Designing a minibinder against FliW

The site on FliW, a flagellar biosynthesis protein from Arcobacteraceae, mixes hydrophobic side chains with polar groups and lysines across several strands and loops. A binder has to cover the nonpolar surface while compensating any polar groups it cuts off from water. All structures here are computed models, and every outcome is a prediction drawn from them, not a measurement.

Target sequence: MYKVVLPILGFENVETLEIEKLDDLMSFLILGEKTKMSVVNIDGLSKVSFDFQIDEDVLEKLKIKSRDDFNIYFSVVSQNPVEYSIINLVSPIFINEKEKLIGQYVTSEKVEPYLASINKCSTIQ

Starting binder, 93 residues: NKYDYKVDEDDSEEEIVELLKKALKESPKAALYFFAQIFLMMLTSGRKWSKEFFKELKELLEEIGEKLEDQDERLAAIAYSFFNMLAAKEILQ

Co-folded model of the target and the binder:
């Protein structure tokens, strides 16, 4: 059970959630009884690095003091092949696994989708 | 491809919403595939979309996700990931 300390966009009424790991890359955020959201771990993405500045207040809410304190996820629409996946790079999801804290941060930095599918959206999964 | 709904960046918001409603009447899967095309067009367009457009898309996408929950768990999760992305797009626009 994870405590939501920064709202998940569109799901602002969700205060706690579970995480179901699907494989090395993909997980579900369990936002309700039947409500799940697909997310991908940054470690499964090539050429994506995290260097966004995070407000001190946000770091305190997530109990983050170093990079070892959190993992980074993104909401994802997976495609086949995976190179055409759409990834929400502008709104990373931080997880402090030790403290069981989760939050979604909205960056002001403009980023392009790292993996986007223009021609494969009709073949979801 | 049986679901042949198409969208252009010059289409009116009302036309796009009506087409998405039509796709949803056919099936929630058809609607989800068409929503994916709408969202990709929105990402590549320089156009600003109204608050009413975002509201209508969120409502339809929520309905799509709800209808998919019992049919295909993975497709429902994709609809909810799109919901998260649409909310982010609205904030950053």
């Amino acid at each position: 059970m994870y405590k939501v300390v920064l709202p998940i966009l569109g799901f602002e009424n969700v205060e706690t959630l579970e995480i179901e790991k699907l494989d090395d890359l993909m997980s579900f955020l369990i936002l309700g009884e039947k409500t799940k959201m697909s997310v991908v771990n940054i470690d499964g993405l090539s050429k994506v690095s995290f260097d966004f500045q995070i407000d001190e207040d946000v770091l305190e809410k997530l109990k983050i003091k170093s990079r070892d304190d959190f993992n980074i996820y993104f909401s994802v629409v997976s495609q086949n092949p995976v190179e055409y996946s759409i990834i929400n790079l502008v709104s990373p999801i931080f997880i402090n696994e030790k403290e069981k804290l989760i939050g979604q941060y909205v960056t002001s930095e403009k980023v392009e989708p790292y993996l986007a599918s223009i021609n494969k959206c009709s073949t979801i999964q | 491809n049986k679901y042949d709904y198409k969208v252009d960046e010059d289409d009116s918001e009302e036309e796009i919403v009506e087409l998405l409603k039509k796709a949803l009447k056919e099936s929630p899967k058809a609607a989800l595939y068409f929503f994916a095309q709408i969202f990709l067009m929105m990402l590549t367009s320089g156009r600003k979309w109204s608050k009413e457009f975002f509201k209508e898309l969120k409502e339809l996408l929520e309905e799509i996700g709800e209808k998919l929950e019992d049919q295909d768990e993975r497709l429902a999760a994709i609809a909810y990931s799109f919901f998260n992305m649409l909310a982010a797009k609205e904030i950053l626009q």

The binder meets the target mainly through helix 4, with helices 2 and 3 alongside. Edits are always to the binder, and each variant is compared with the parent sequence, the best design so far.

1. I78D is predicted to improve binding. In helix 4, both the old isoleucine and the new aspartate rest against target Val77, so the contacts do not explain the gain. A carboxylate may simply suit a partly exposed position. Asp78 joins the parent sequence.

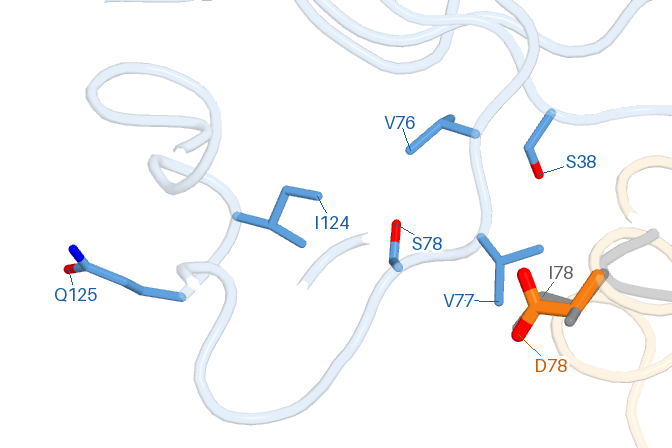
I78D near target Val77 and Ser78, with the old side chain in gray, the new one in orange and target residues in blue. In every panel, a dashed line is a polar contact in that particular model; only those that persist from model to model count as bonds in the text.

2. F39Y, R74N and N84R together underperform severely in silico. No reliable complex emerges. In the parent sequence, Phe39 touches target Tyr114 and Arg74 is peripheral, but Asn84 hydrogen-bonds to target Ser75, Asn88, Gln104 and the Leu9 backbone. A long, charged arginine probably cannot replace that compact amide, although the edit is not tested alone.

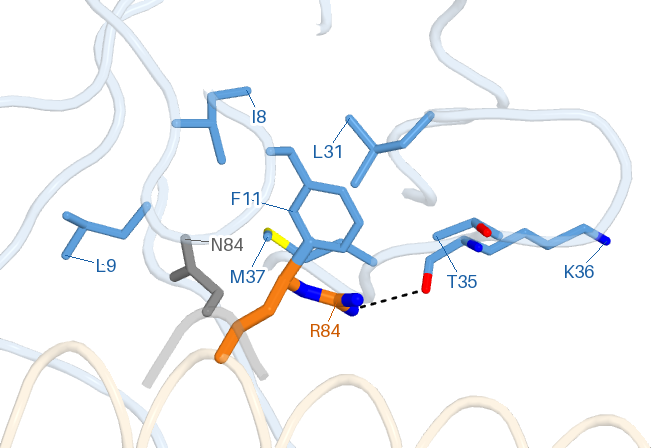
N84R with target Leu9, Phe11 and Met37.

3. F39E, E69D and E73D are predicted to destabilize the complex greatly. Binder position 39 loses target Tyr114, and position 69 loses target Lys34. Binder Asp73 keeps the salt bridge to target Lys36 but no longer reaches Phe28. Elsewhere, binder Leu40 and Phe82 leave target Ile86 while binder Lys58 meets target Gly10 and Phe11, suggesting a shifted pose.

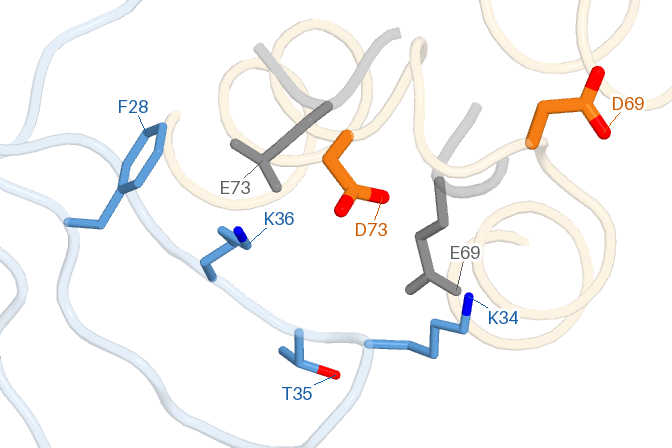
E73D and E69D beside target Phe28, Lys34 and Lys36.

4. With R74Q, F82P and A87M, the variant is predicted to bind far more weakly. Gln74 and Met87 of the binder gain contact with target Phe28 and Gly10, respectively, but the proline keeps only Val77 of the phenylalanine's target partners, losing Ile86. Proline lacks a backbone NH and may distort helix 4, which would fit the lost hydrogen bond from binder Asn84 to target Asn88.

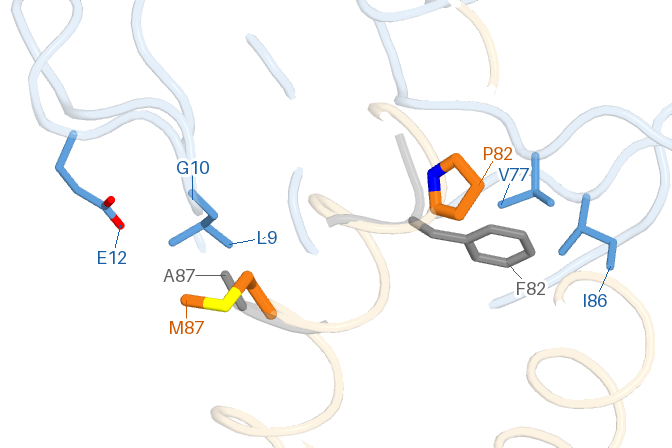
A87M and F82P with target Leu9, Gly10, Val77 and Ile86.

5. The combination E73D, R74F and Y80F is predicted to be strongly deleterious. Binder Phe74 settles against target Leu22 and Phe28, which the arginine only grazes. However, binder position 73 loses target Phe28, position 80 loses target Met37, and binder Glu69 and Asp70 both release target Lys34. E73D also appears in variant 3, making the shorter acid a suspect without proving it responsible.

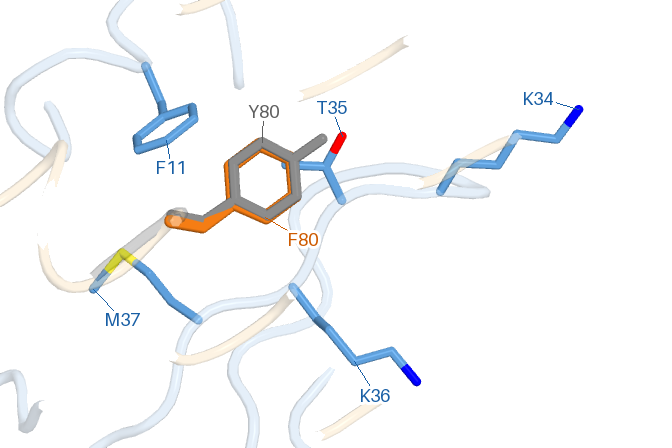
Y80F among target Phe11, Thr35, Lys36 and Met37.

6. E69I, R74K and L92V are predicted to be neutral. Binder Ile69 touches target Lys34 as the glutamate does, binder Lys74 finds no lasting partner, and the shorter Val92 only skims target Val90 and Val106. The salt bridge from binder Asp70 to target Lys34 also disappears, so these peripheral contacts seem dispensable. The parent sequence is kept.

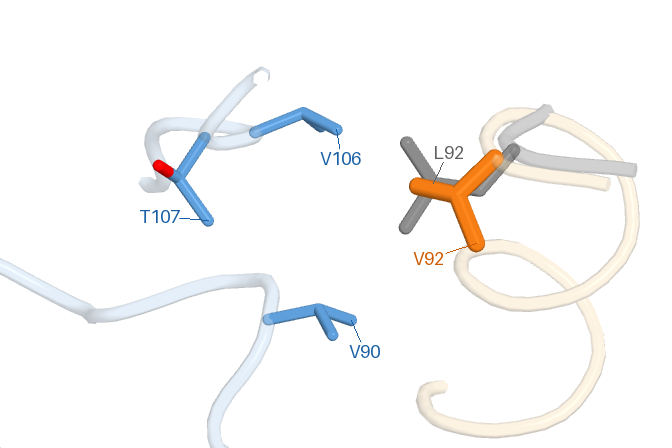
L92V near target Val90 and Val106.

7. Y80V leaves predicted binding essentially unchanged. Valine reaches the same target residues as tyrosine: Phe11, Thr35, Lys36 and Met37. A smaller hydrophobic side chain apparently suffices, without ring or hydroxyl. Binder Asp70 again loses its salt bridge at no evident cost. The edit is not carried forward.

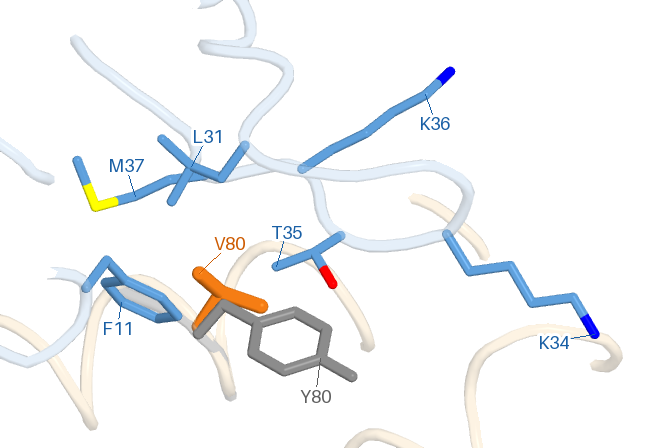
Y80V among target Phe11, Thr35, Lys36 and Met37.

8. K89E performs about like the parent sequence in silico and is not retained. The lysine only brushes target Tyr114, and the glutamate has no persistent contact, which probably explains why reversing the charge matters so little.

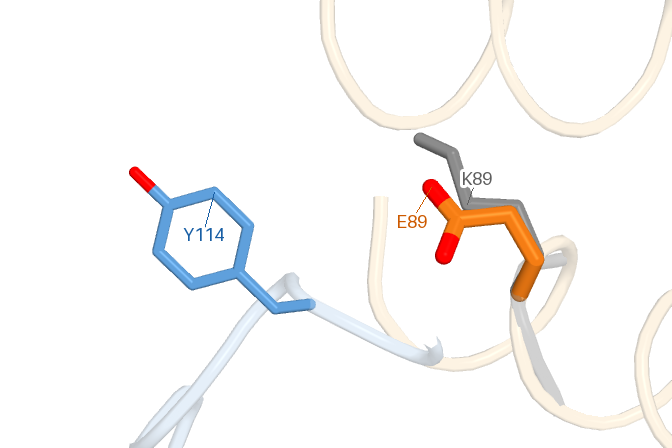
K89E with target Tyr114.

9. A36Y, S81A and L92V together outperform the parent sequence in silico. In helix 2, where alanine has no stable contact, Tyr36 lies against target Gln79 and Ile86 and hydrogen-bonds to the target Tyr84 backbone. Binder Phe39 also reaches target Ile86. Meanwhile, binder Ala81 gives up the serine's hydrogen bonds to the backbone of target Ser38 and Val76, and binder Val92 just grazes target Val106. The tyrosine, offering both a ring and a hydroxyl, is a plausible source of the gain, but no variant isolates it. All three edits enter the parent sequence.

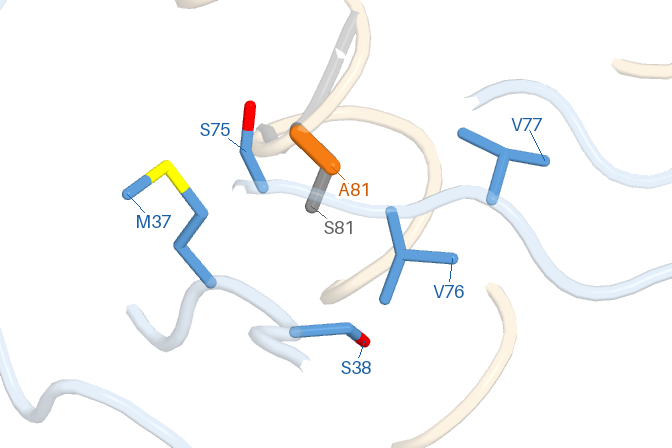
S81A beside target Ser38, Ser75 and Val76.

10. L40I, E73V and M85F are predicted to impair binding sharply. Binder position 40 loses target Ile86 and Leu115, and the valine cannot form a salt bridge with target Lys36. Binder Met85 fits among target Val76, Val77, Ile86, Ile87 and Asn88, whereas the rigid phenylalanine keeps only Asn88 and adds Pro113. Binder Tyr36 loses its contacts too, so side-chain shape may matter here as much as hydrophobicity.

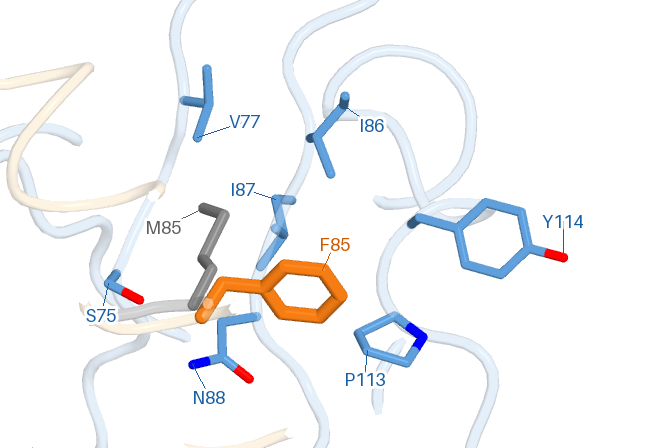
M85F with target Val77, Ile86, Asn88 and Pro113.

11. The variant carrying Y36H, E73R and N84F underperforms by a wide margin in silico. It cannot be placed on the target with confidence. Phenylalanine cannot make the side-chain hydrogen bonds of binder Asn84, arginine would bring a positive charge to target Lys36, and histidine has less reach than tyrosine. Any of these could contribute.

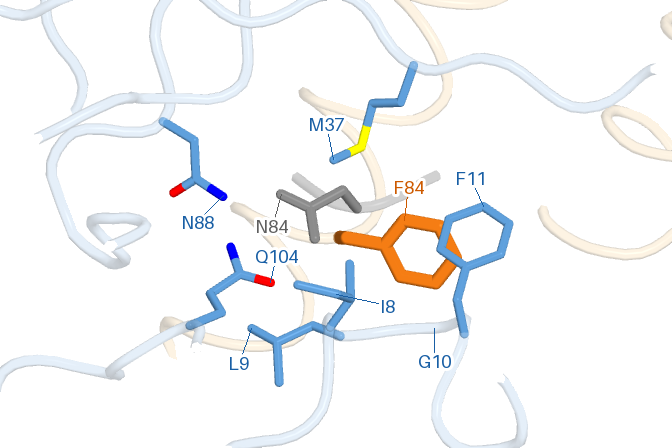
N84F near target Leu9, Asn88 and Gln104, with the variant laid onto the earlier design's pose.

12. L43A, M85Q and I91A are predicted to be highly deleterious. The model yields no dependable pose. All three edits remove hydrophobic surface: binder Leu43 normally meets target Pro113, binder Ile91 covers target Leu9 and Val106, and the methionine occupies the patch around target Ile87.

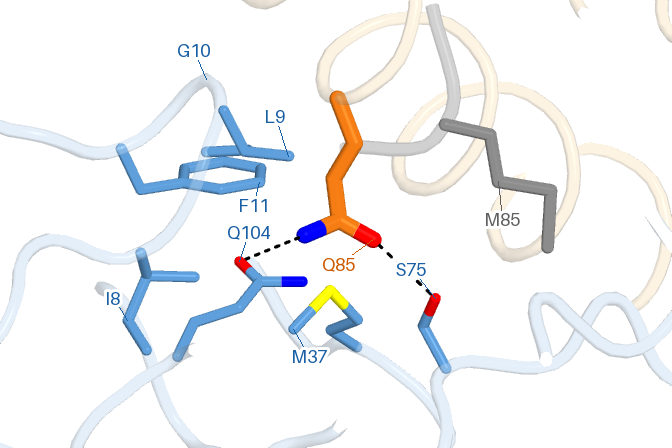
M85Q with target Leu9, Met37 and Ser75.

13. With L43F, D70N and A76M, the design is predicted to bind more weakly. Binder position 43 trades target Pro113 for Leu115, the uncharged Asn70 loses the salt bridge to target Lys34, and the methionine, like alanine, hardly reaches target Lys36. Binder Tyr36 also disengages. Since variants 6 and 7 tolerate losing that salt bridge, displacement of helix 2 by the larger ring is a reasonable guess.

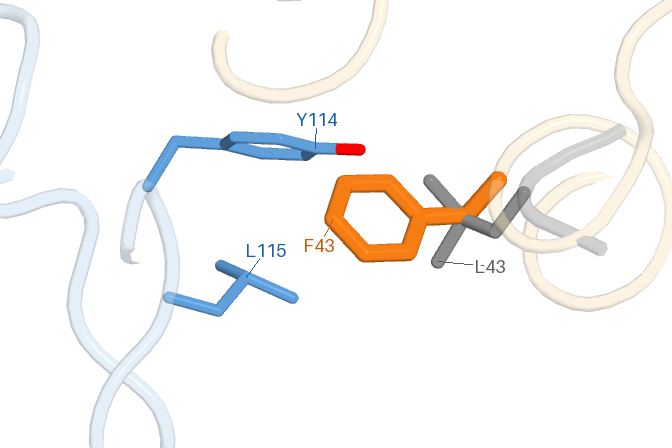
L43F near target Tyr114 and Leu115, with the old binder laid onto the new pose.

14. M85Q alone is predicted to destabilize the complex severely. No trustworthy pose remains. Glutamine is close to methionine in size, but its amide would probably shed water without finding adequate partners among target Val76, Val77, Ile86 and Ile87. This edit could by itself account for variant 12, leaving the effects of the two alanines there unresolved.

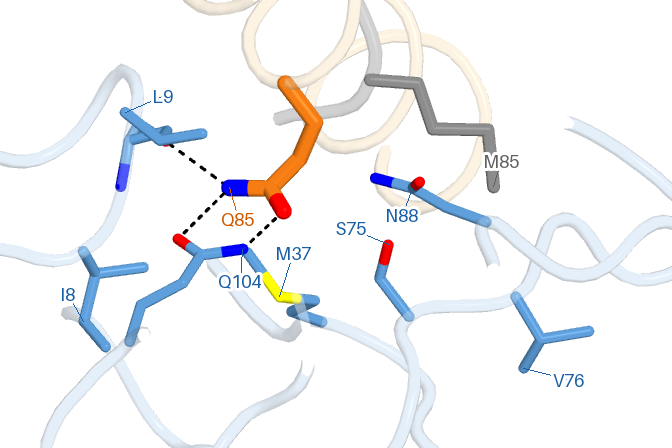
M85Q with target Ser75, Val76 and Asn88.

15. L43M, A77I and A88M are predicted to impair binding greatly. Binder position 43 again moves from target Pro113 to Leu115. Binder Ile77 adds target Ser38 to the alanine's contacts, and binder Met88 presses on target Leu9 and Val90. Yet binder Glu73 loses target Phe28, and binder Asn84 sits less closely against target Ser75. The added bulk may wedge helix 4 out of position.

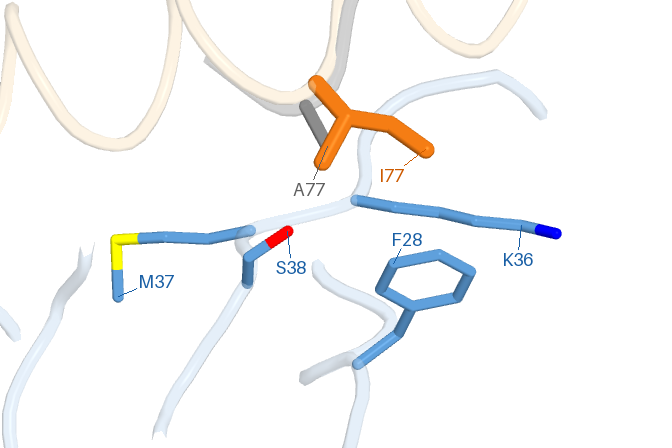
A77I against target Phe28, Lys36, Met37 and Ser38.

16. N1S, D78N and A88S give a variant predicted to bind much more weakly. Binder position 1 stays clear of the target. Binder Asn78 gains a hydrogen bond to the target Ser78 backbone, and binder Ser88 gains one to target Asn88. However, binder Tyr36 loses its partners while binder Lys58 meets target Gly10 and Phe11, as in variants 10 and 13. The new bonds seem to accompany a less favorable pose.

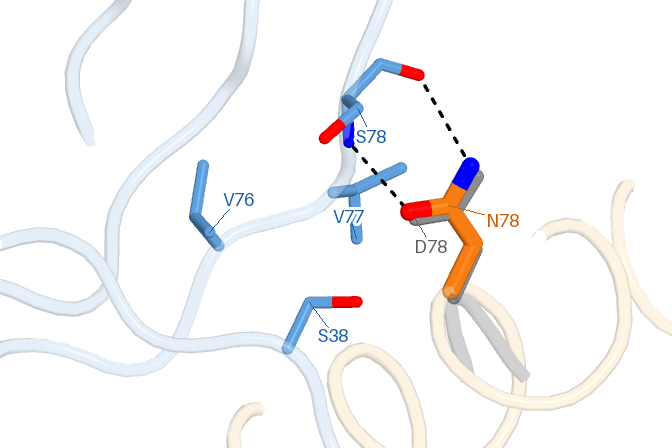
D78N beside target Val77 and Ser78.

The best design is variant 9, which carries A36Y, I78D, S81A and L92V and far outperforms the starting binder in silico.

Final sequence: NKYDYKVDEDDSEEEIVELLKKALKESPKAALYFFYQIFLMMLTSGRKWSKEFFKELKELLEEIGEKLEDQDERLAADAYAFFNMLAAKEIVQ

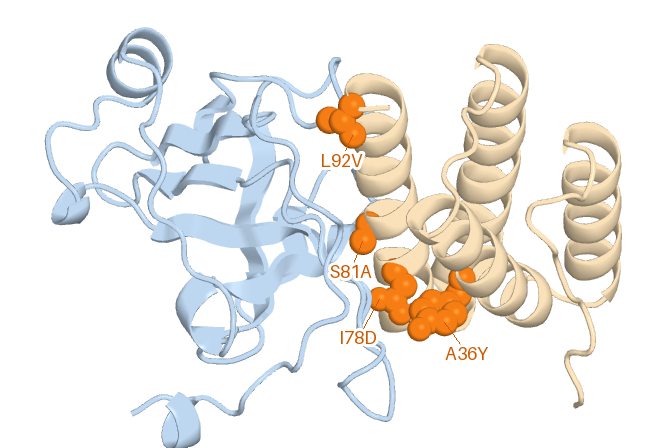
The final complex, with the target in pale blue, the binder in pale orange and side chains that differ from the start as orange spheres.

The predictions favor a binder whose helix 4 pairs a flexible hydrophobic side chain, Met85, with a small hydrogen-bonding amide, Asn84. The evidence is direct for Met85, while that for Asn84 comes from combined edits. Around them, binder Phe82 covers target Val77 and Ile86, and binder Phe83, Ala87 and Ile91 line the target loop from Leu9 to Phe11. The favored design also has Asp78, Glu73 paired with target Lys36, and Tyr36, Phe39 and Leu40 of helix 2 gathered around target Ile86.

Binder position 80 accepts valine, and positions 69, 89 and 92 tolerate some change. The models argue against a polar residue at 85 and, less directly, against large residues at 84, proline in helix 4 and extra bulk at 77 and 88. New contacts are not predicted to help when helix 2 loses its hold on target Ile86.